# Shaping a nanobody against an isochorismatase-like protein

The surface this binder covers is mostly helical, with acidic side chains set among small polar and nonpolar ones. It belongs to an isochorismatase-like domain-containing protein from Actinomycetes, and the binder is a 124-residue nanobody. Nothing here has been assayed: all structures and effects on binding are a model's predictions.

Target sequence: MSANPVLAGLDGSGALLVVDVQRSFGDPAYLAGYGLDDAASDALVTAIDTIAALVEVARNAELPVVWIELASDPQQPWGSSNWLHGGDPTVMSADEPCIVGTPGADWYGVTPLPGDTRVAKKHYSGFHQTDLDARLREEGIDWVIVAGLTTECCVAATATDAMQNGFPVLIATDATAAYDVRIHTNALEQLALSVARLTTTSELAEALQSTRTESERESTHA

Starting binder: QVQLVESGGGLVQPGGSLRLSCAASGFIFIVHAMNWVRQPPGKGLEWVSGISPMGRRIVYADSVEGRFTIIRDNDKKMVYLQMTSLKTEDTAVYYCAKDTGSGGRPFKGNYDHEGQGTQVTVSS

Computed backbone of the complex, before any changes:
Amino acid sequence: MSANPVLAGLDGSGALLVVDVQRSFGDPAYLAGYGLDDAASDALVTAIDTIAALVEVARNAELPVVWIELASDPQQPWGSSNWLHGGDPTVMSADEPCIVGTPGADWYGVTPLPGDTRVAKKHYSGFHQTDLDARLREEGIDWVIVAGLTTECCVAATATDAMQNGFPVLIATDATAAYDVRIHTNALEQLALSVARLTTTSELAEALQSTRTESERESTHA
Amino acid sequence: QVQLVESGGGLVQPGGSLRLSCAASGFIFIVHAMNWVRQPPGKGLEWVSGISPMGRRIVYADSVEGRFTIIRDNDKKMVYLQMTSLKTEDTAVYYCAKDTGSGGRPFKGNYDHEGQGTQVTVSS
């Protein structure tokens, strides 16, 4: 019996969901007004680098990588979000992140490969009003790893919806970040209560390598 | 079994240059931040430099910034420290160190060294 606790109880095939690793959320030039202190800035840069490493781990383990991207559309305003931020509920601000066709929507620090599944969203969760659930089921995915930006917002919303849709969820805590380290920690604590199993990128990499080595050994003796 | 094998040390004059190497094995190199630390004669370990898994974050101690360059090669599982403008104060045993993988800050004490290190002696 495998004793690796990271993947314990997971059957079938997994996928890596990479959420919103785009210039609007990760490029310091877009975040000057957000008030990140040194610790948060360091954590963000480090997390994006770690996400890139986790993508390489997923590829080496033959896990599909699914890219979730915010694609803000001026023709489809998000009234409740516009209201929350003090704006006109019917008009998208020029400061809206990831407006389609602008540099702010570009990937940052990571790059999808041709053939990777890509899912565009207009809200926080990658599942909300998208085909993500159907795409995962069509690809035979049974469980997911969620990484990306930000921990308390789109990552948390996506992880929560994945769990509610019946997917076991892993989160690599070092492959996500928020703009405040305390907010990041608090979000992870909440997710660990009822949504996801927390791990680290290095623990996950070890677990995925062990599973692959065991599979190769069994095939040799079969 | 984690193995870190340092090499490239030697005796140099002040103002000289050296390139240290660290060969890594026994762990998944690409997901670990790597560090150089040093132990001067009769002193404790002091941190020198760190590099994130894919190289986007590089940090140096104030005492070496501008003189030392940390480099990693993920395909070869190697870490290097290019040292220039060496001073007698740089005399130490140099170790490379792997982050702990705990998810903590990898350049703030969350690292371990495993190897024997390589001696750098800067002397006239």

Numbering runs sequentially along each chain, without an antibody scheme. Initially, the binder's first loop lies against the target helix carrying T201 to Q209, its second loop surrounds target D49, and the backbone of its G101 hydrogen-bonds to target T200 and S202. Each step is compared with the parent sequence, meaning the best design so far.

## Step 1: P53Y + M54I

Binder P53 grazes target D49 and A53. Binder M54 rests against target D49, A52 and A53, and its backbone hydrogen-bonds to D49.

With P53Y + M54I, the prediction is that the binder may well bind far less avidly. No reliable placement emerges. A bulky ring beside a beta-branched residue may distort the loop, though neither swap is tested alone. The parent sequence stays.

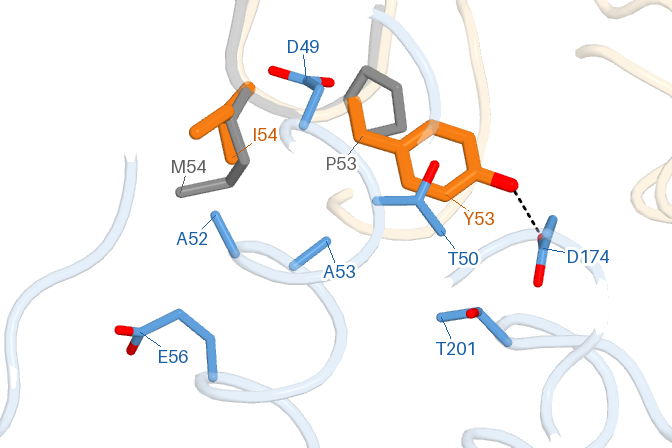
P53Y + M54I near target D49, A52 and A53, with old side chains gray, new ones orange and target residues blue. The close-ups each come from a single predicted structure, whose polar contacts are dashed; the description keeps to bonds found in a majority of the models.

## Step 2: S52A + R56L

Binder S52 hydrogen-bonds to target D49. Binder R56 lies against target D49 and Y108, hydrogen-bonding to Y108 and, through its backbone, to D49.

With S52A + R56L, the modelled binder appears to bind more tightly. Binder A52 still touches D49, while L56 keeps the backbone bond and trades Y108 for target I48. Binder I30 gains contact with target V57, and G101 loses its bond to target T200. Nonpolar packing plausibly outweighs the lost hydrogen bonds. Both swaps enter the parent sequence.

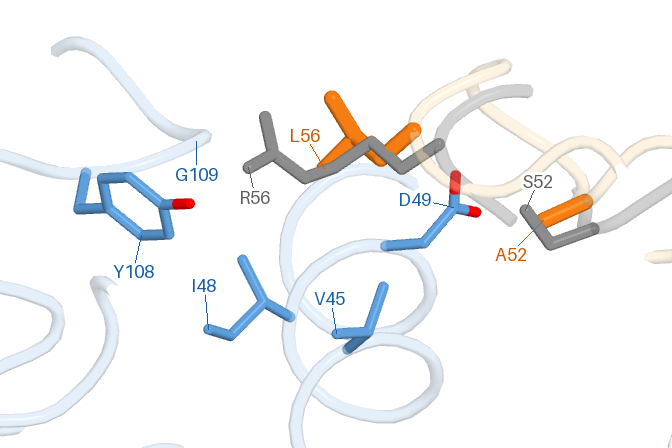
S52A + R56L beside target I48, D49 and Y108.

## Step 3: G104H + P106I

Neither G104 nor P106, in the binder's third loop, has a lasting target contact.

Under G104H + P106I, predicted affinity goes down. H104 meets target A43, A47, D174, A177 and H184 and hydrogen-bonds to the T176 backbone, while I106 brushes target T46. These added contacts do not explain the decline; reshaping the loop may carry a cost. Neither swap is kept.

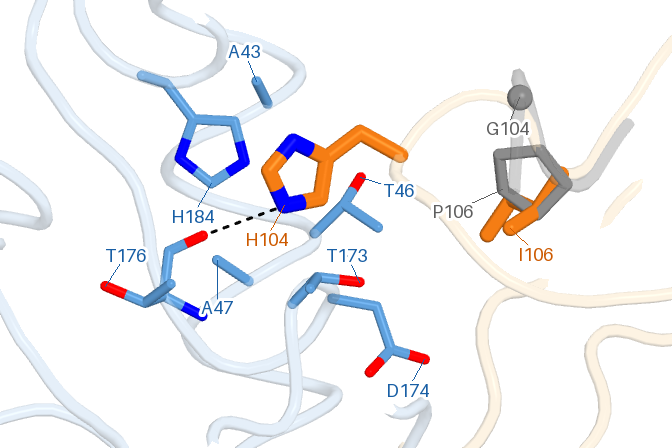
G104H + P106I near target A43, D174 and H184, with the old binder superposed on the new pose.

## Step 4: V31A + L56F

Binder V31 sits against target T201, S202 and A205, and binder L56 against target I48 and D49.

According to the prediction, V31A + L56F makes the binder much worse at holding the target. Its bound position becomes uncertain. Alanine may leave a gap, phenylalanine may crowd the helix, or both. The parent sequence stands.

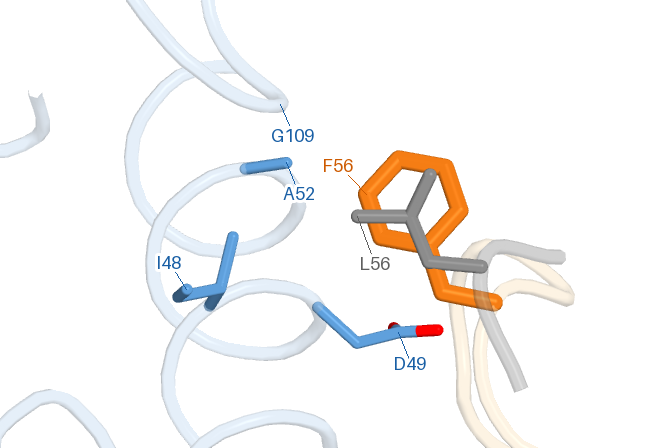
L56F beside target I48, D49 and G109.

## Step 5: G104H + N110D

Binder G104 and N110 make no consistent contact with the target.

Introduced into this binder, G104H + N110D is a roughly neutral change for predicted binding. The new residues do not engage the target either, which probably explains the small effect. The swaps are set aside.

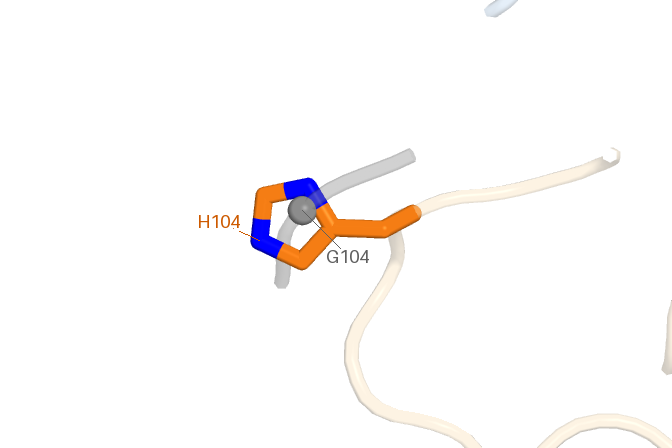
G104H, with no target residue near enough to draw.

## Step 6: I28T + A52S

Binder I28 lies across target A205, E206 and Q209, while binder A52 touches target D49.

With I28T + A52S, the computed binder may well bind less avidly. T28 keeps A205 and hydrogen-bonds to Q209 but leaves E206. S52 restores its hydrogen bond to D49, and binder I30 loses target V57. Polar bonds must compete with water and may not repay the lost packing. Both swaps are dropped.

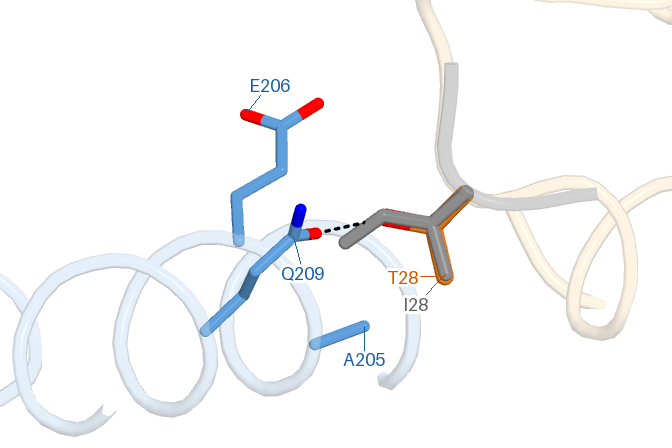
I28T against target A205, E206 and Q209.

## Step 7: M54Q + S102D

Binder M54 now contacts target D49, A52, A53 and E56. Binder S102 has no regular partner on the target.

With M54Q + S102D, the binder appears, in the prediction, to bind more tightly. Q54 retains the backbone bond to D49 and the packing, except against E56; D102 only skims target T200. Glutamine offers similar reach with a polar tip, perhaps suiting a partly exposed site, but the contacts do not establish which swap helps. Both are carried forward.

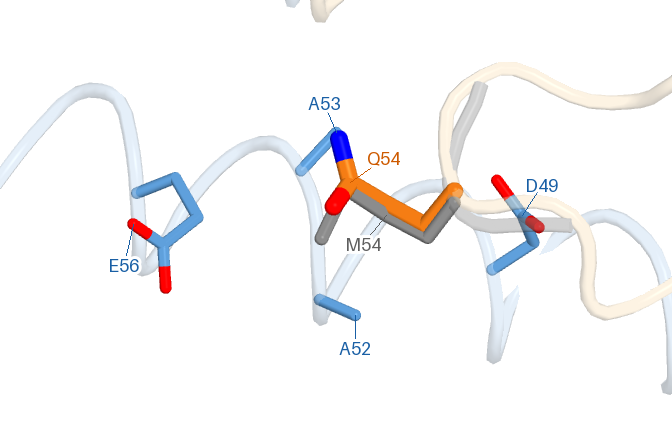
M54Q beside target D49, A52, A53 and E56.

## Step 8: Q54K + L56R

Binder Q54 and L56 both bond to target D49 through their backbones. Q54 also covers target A52 and A53, and L56 covers target I48.

Under Q54K + L56R, expected affinity goes down sharply, and no dependable complex is found. Positive charge is evidently no guarantee beside an acidic surface. The starting binder accommodates R56, so lysine or the combination may be the larger problem. The parent sequence is retained.

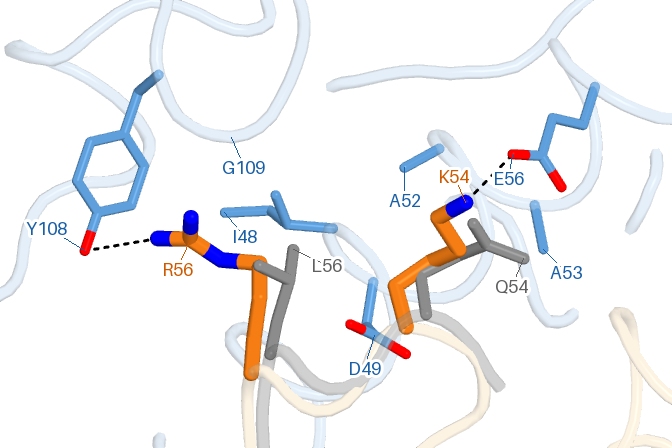
Q54K + L56R near target I48, D49, E56 and Y108.

## Step 9: Q54L + G103D

Binder Q54 rests on target D49, A52 and A53, and binder G103 lightly touches target D174 and T200.

According to the prediction, Q54L + G103D makes the binder far worse at holding the target. With no trustworthy pose, reasons are tentative: aspartate may repel D174, or leucine may fit the helix poorly. Neither swap stays.

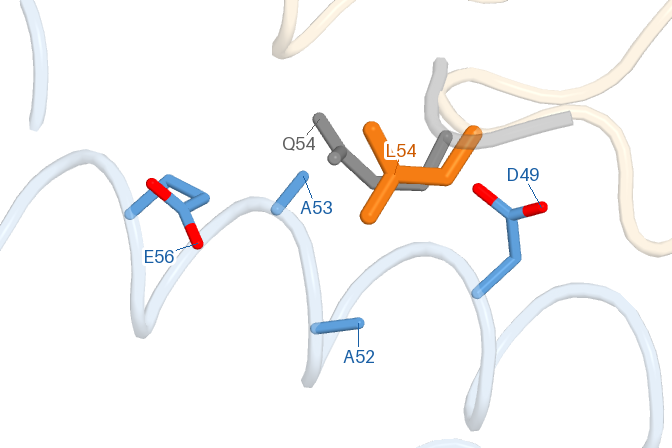
Q54L beside target D49, A52 and A53.

## Step 10: Q54N + R105T

Binder Q54 spans target D49, A52 and A53, while binder R105 forms a salt bridge with target D42.

Introduced into this binder, Q54N + R105T is a large setback for predicted binding. The binder cannot be placed with confidence. Asparagine may be too short, while threonine removes the salt bridge and may constrain its loop. The parent sequence is unchanged.

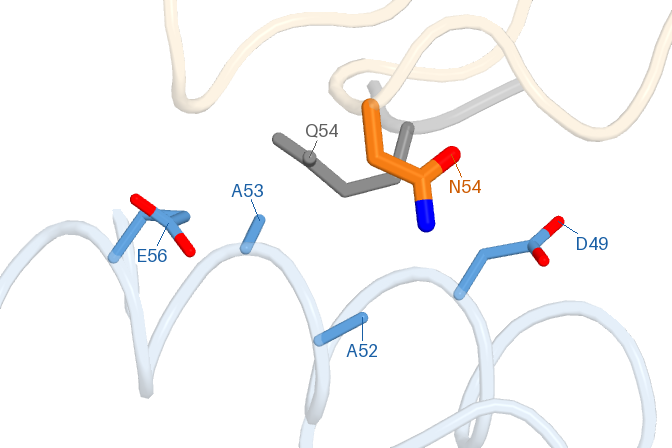
Q54N near target D49, A52 and A53.

## Step 11: I28R + G103A

Binder I28 covers target A205, E206 and Q209; binder G103 just reaches target D174 and T200.

With I28R + G103A, the modelled binder may well bind much less avidly. No convincing arrangement results. Arginine may spoil a compact nonpolar contact, or the third loop may need glycine's flexibility. Both swaps are discarded.

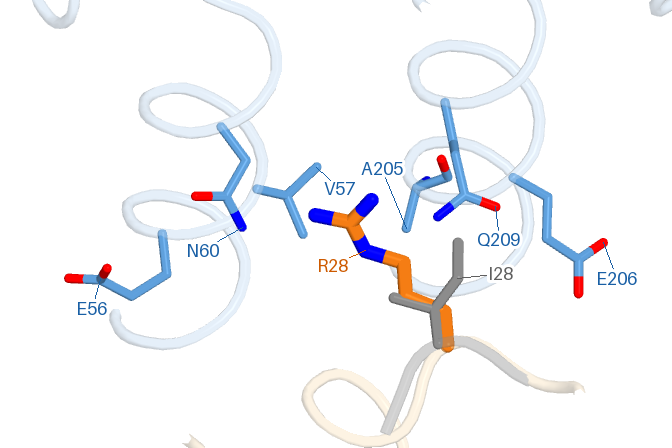
I28R near target E56, A205, E206 and Q209, with the variant overlaid on the earlier design's pose.

## Step 12: H32Y + R105S

Binder H32 makes only glancing contact with target S202, and binder R105 pairs with target D42.

With H32Y + R105S, the computed binder appears to bind more tightly. Y32 settles against S202, while S105 has no persistent target contact. The larger ring may fill space better, though serine could also help. The R105 salt bridge is dispensable here, so its loss alone is an unlikely explanation for step 10. Both swaps join the parent sequence.

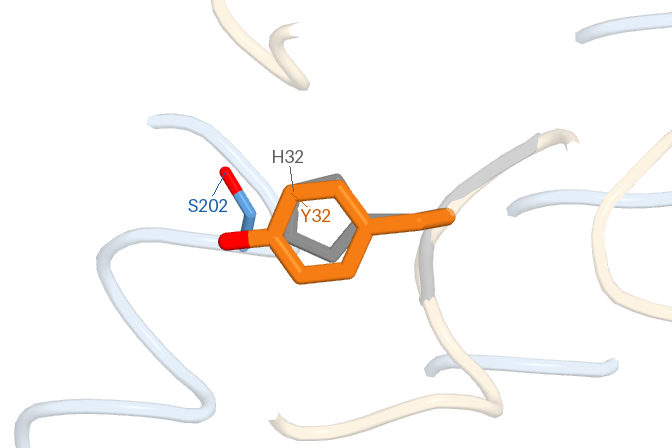
H32Y beside target S202.

## Step 13: G104H + P106I

Binder G104 still lacks a stable contact, but binder P106 now leans on target T46.

Under G104H + P106I, predicted affinity holds about steady. H104 meets target A43, D174 and H184 and hydrogen-bonds to the T173 backbone, while I106 leaves T46. Gain and loss may cancel, and comparison with step 3 suggests that the surrounding sequence matters. The swaps are not adopted.

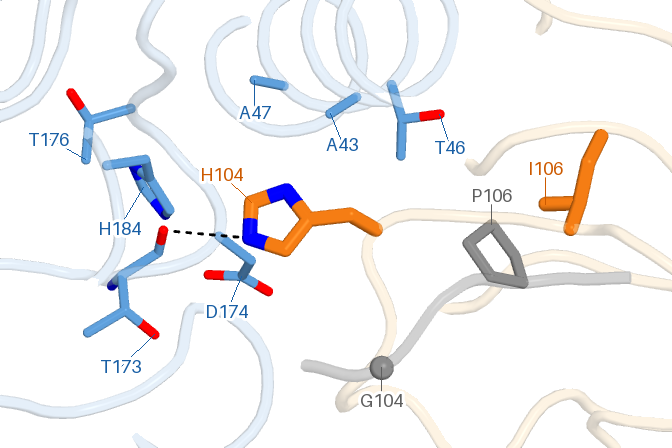
G104H + P106I near target T46, T173 and H184, with the old binder aligned to the new pose.

## Step 14: G104H + N110D

Neither binder G104 nor N110 regularly touches the target.

According to the prediction, G104H + N110D makes this binder worse at holding the target. The new residues remain unengaged, but binder R57 loses its packing against target D42, as does P106 against target T46. An indirect shift of the loops is a plausible cause. The parent sequence stays.

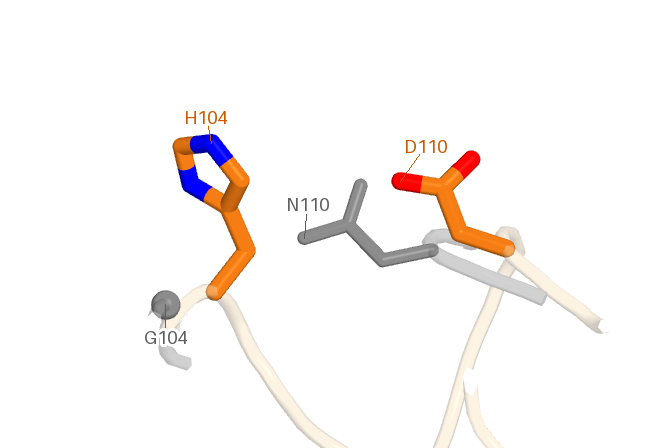
G104H + N110D, with no target residue close enough to show.

## Step 15: I28F + A52S

Binder I28 contacts target A205, E206 and Q209, and binder A52 abuts target D49.

Introduced into this binder, I28F + A52S is a major setback for predicted binding. F28 keeps A205 and Q209 but loses E206, and S52 again hydrogen-bonds to D49. Isoleucine's shape may matter, although A52S, shared with step 6, could contribute to both declines. Neither swap is kept.

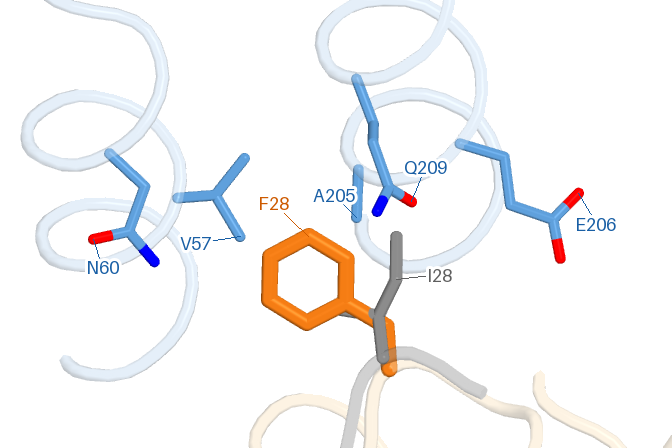
I28F near target V57, A205, E206 and Q209.

## What this target wants from a binder

The best design overall is: QVQLVESGGGLVQPGGSLRLSCAASGFIFIVYAMNWVRQPPGKGLEWVSGIAPQGLRIVYADSVEGRFTIIRDNDKKMVYLQMTSLKTEDTAVYYCAKDTGDGGSPFKGNYDHEGQGTQVTVSS

It carries H32Y + S52A + M54Q + R56L + S102D + R105S, has a confidently modelled interface, and is predicted to bind far better than the start.

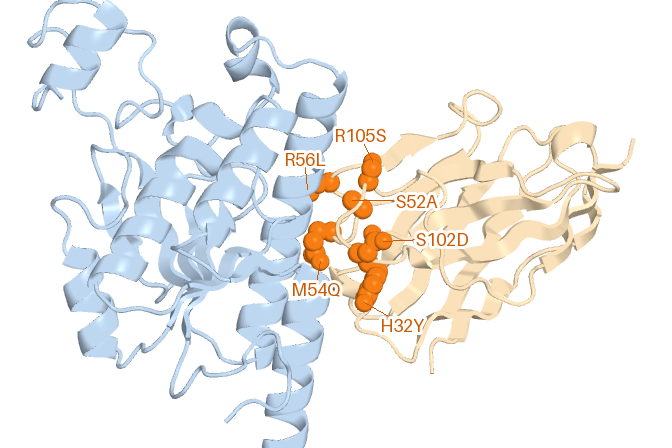
The final complex, with the target pale blue, the binder pale orange and side chains that differ from the start as orange spheres.

The predictions favor a binder whose backbone at positions 54 to 56 hydrogen-bonds to target D49. Around that anchor, they favor small alanine at binder position 52, long, neutral glutamine at 54, and leucine at 56 against target I48, with R57 retained in a salt bridge to target D42. On the other helix, they favor aliphatic binder I28 and V31 against target A205, with aromatic Y32 and the G101 backbone meeting target S202.

Because the swaps come in pairs, individual preferences remain inferences. The predictions discourage placing positive charges at both binder positions 54 and 56, resizing the aliphatic contacts, or replacing binder P53 or G103. They also give no reason to trade close packing for extra hydrogen bonds, or to add contacts through histidine at binder position 104.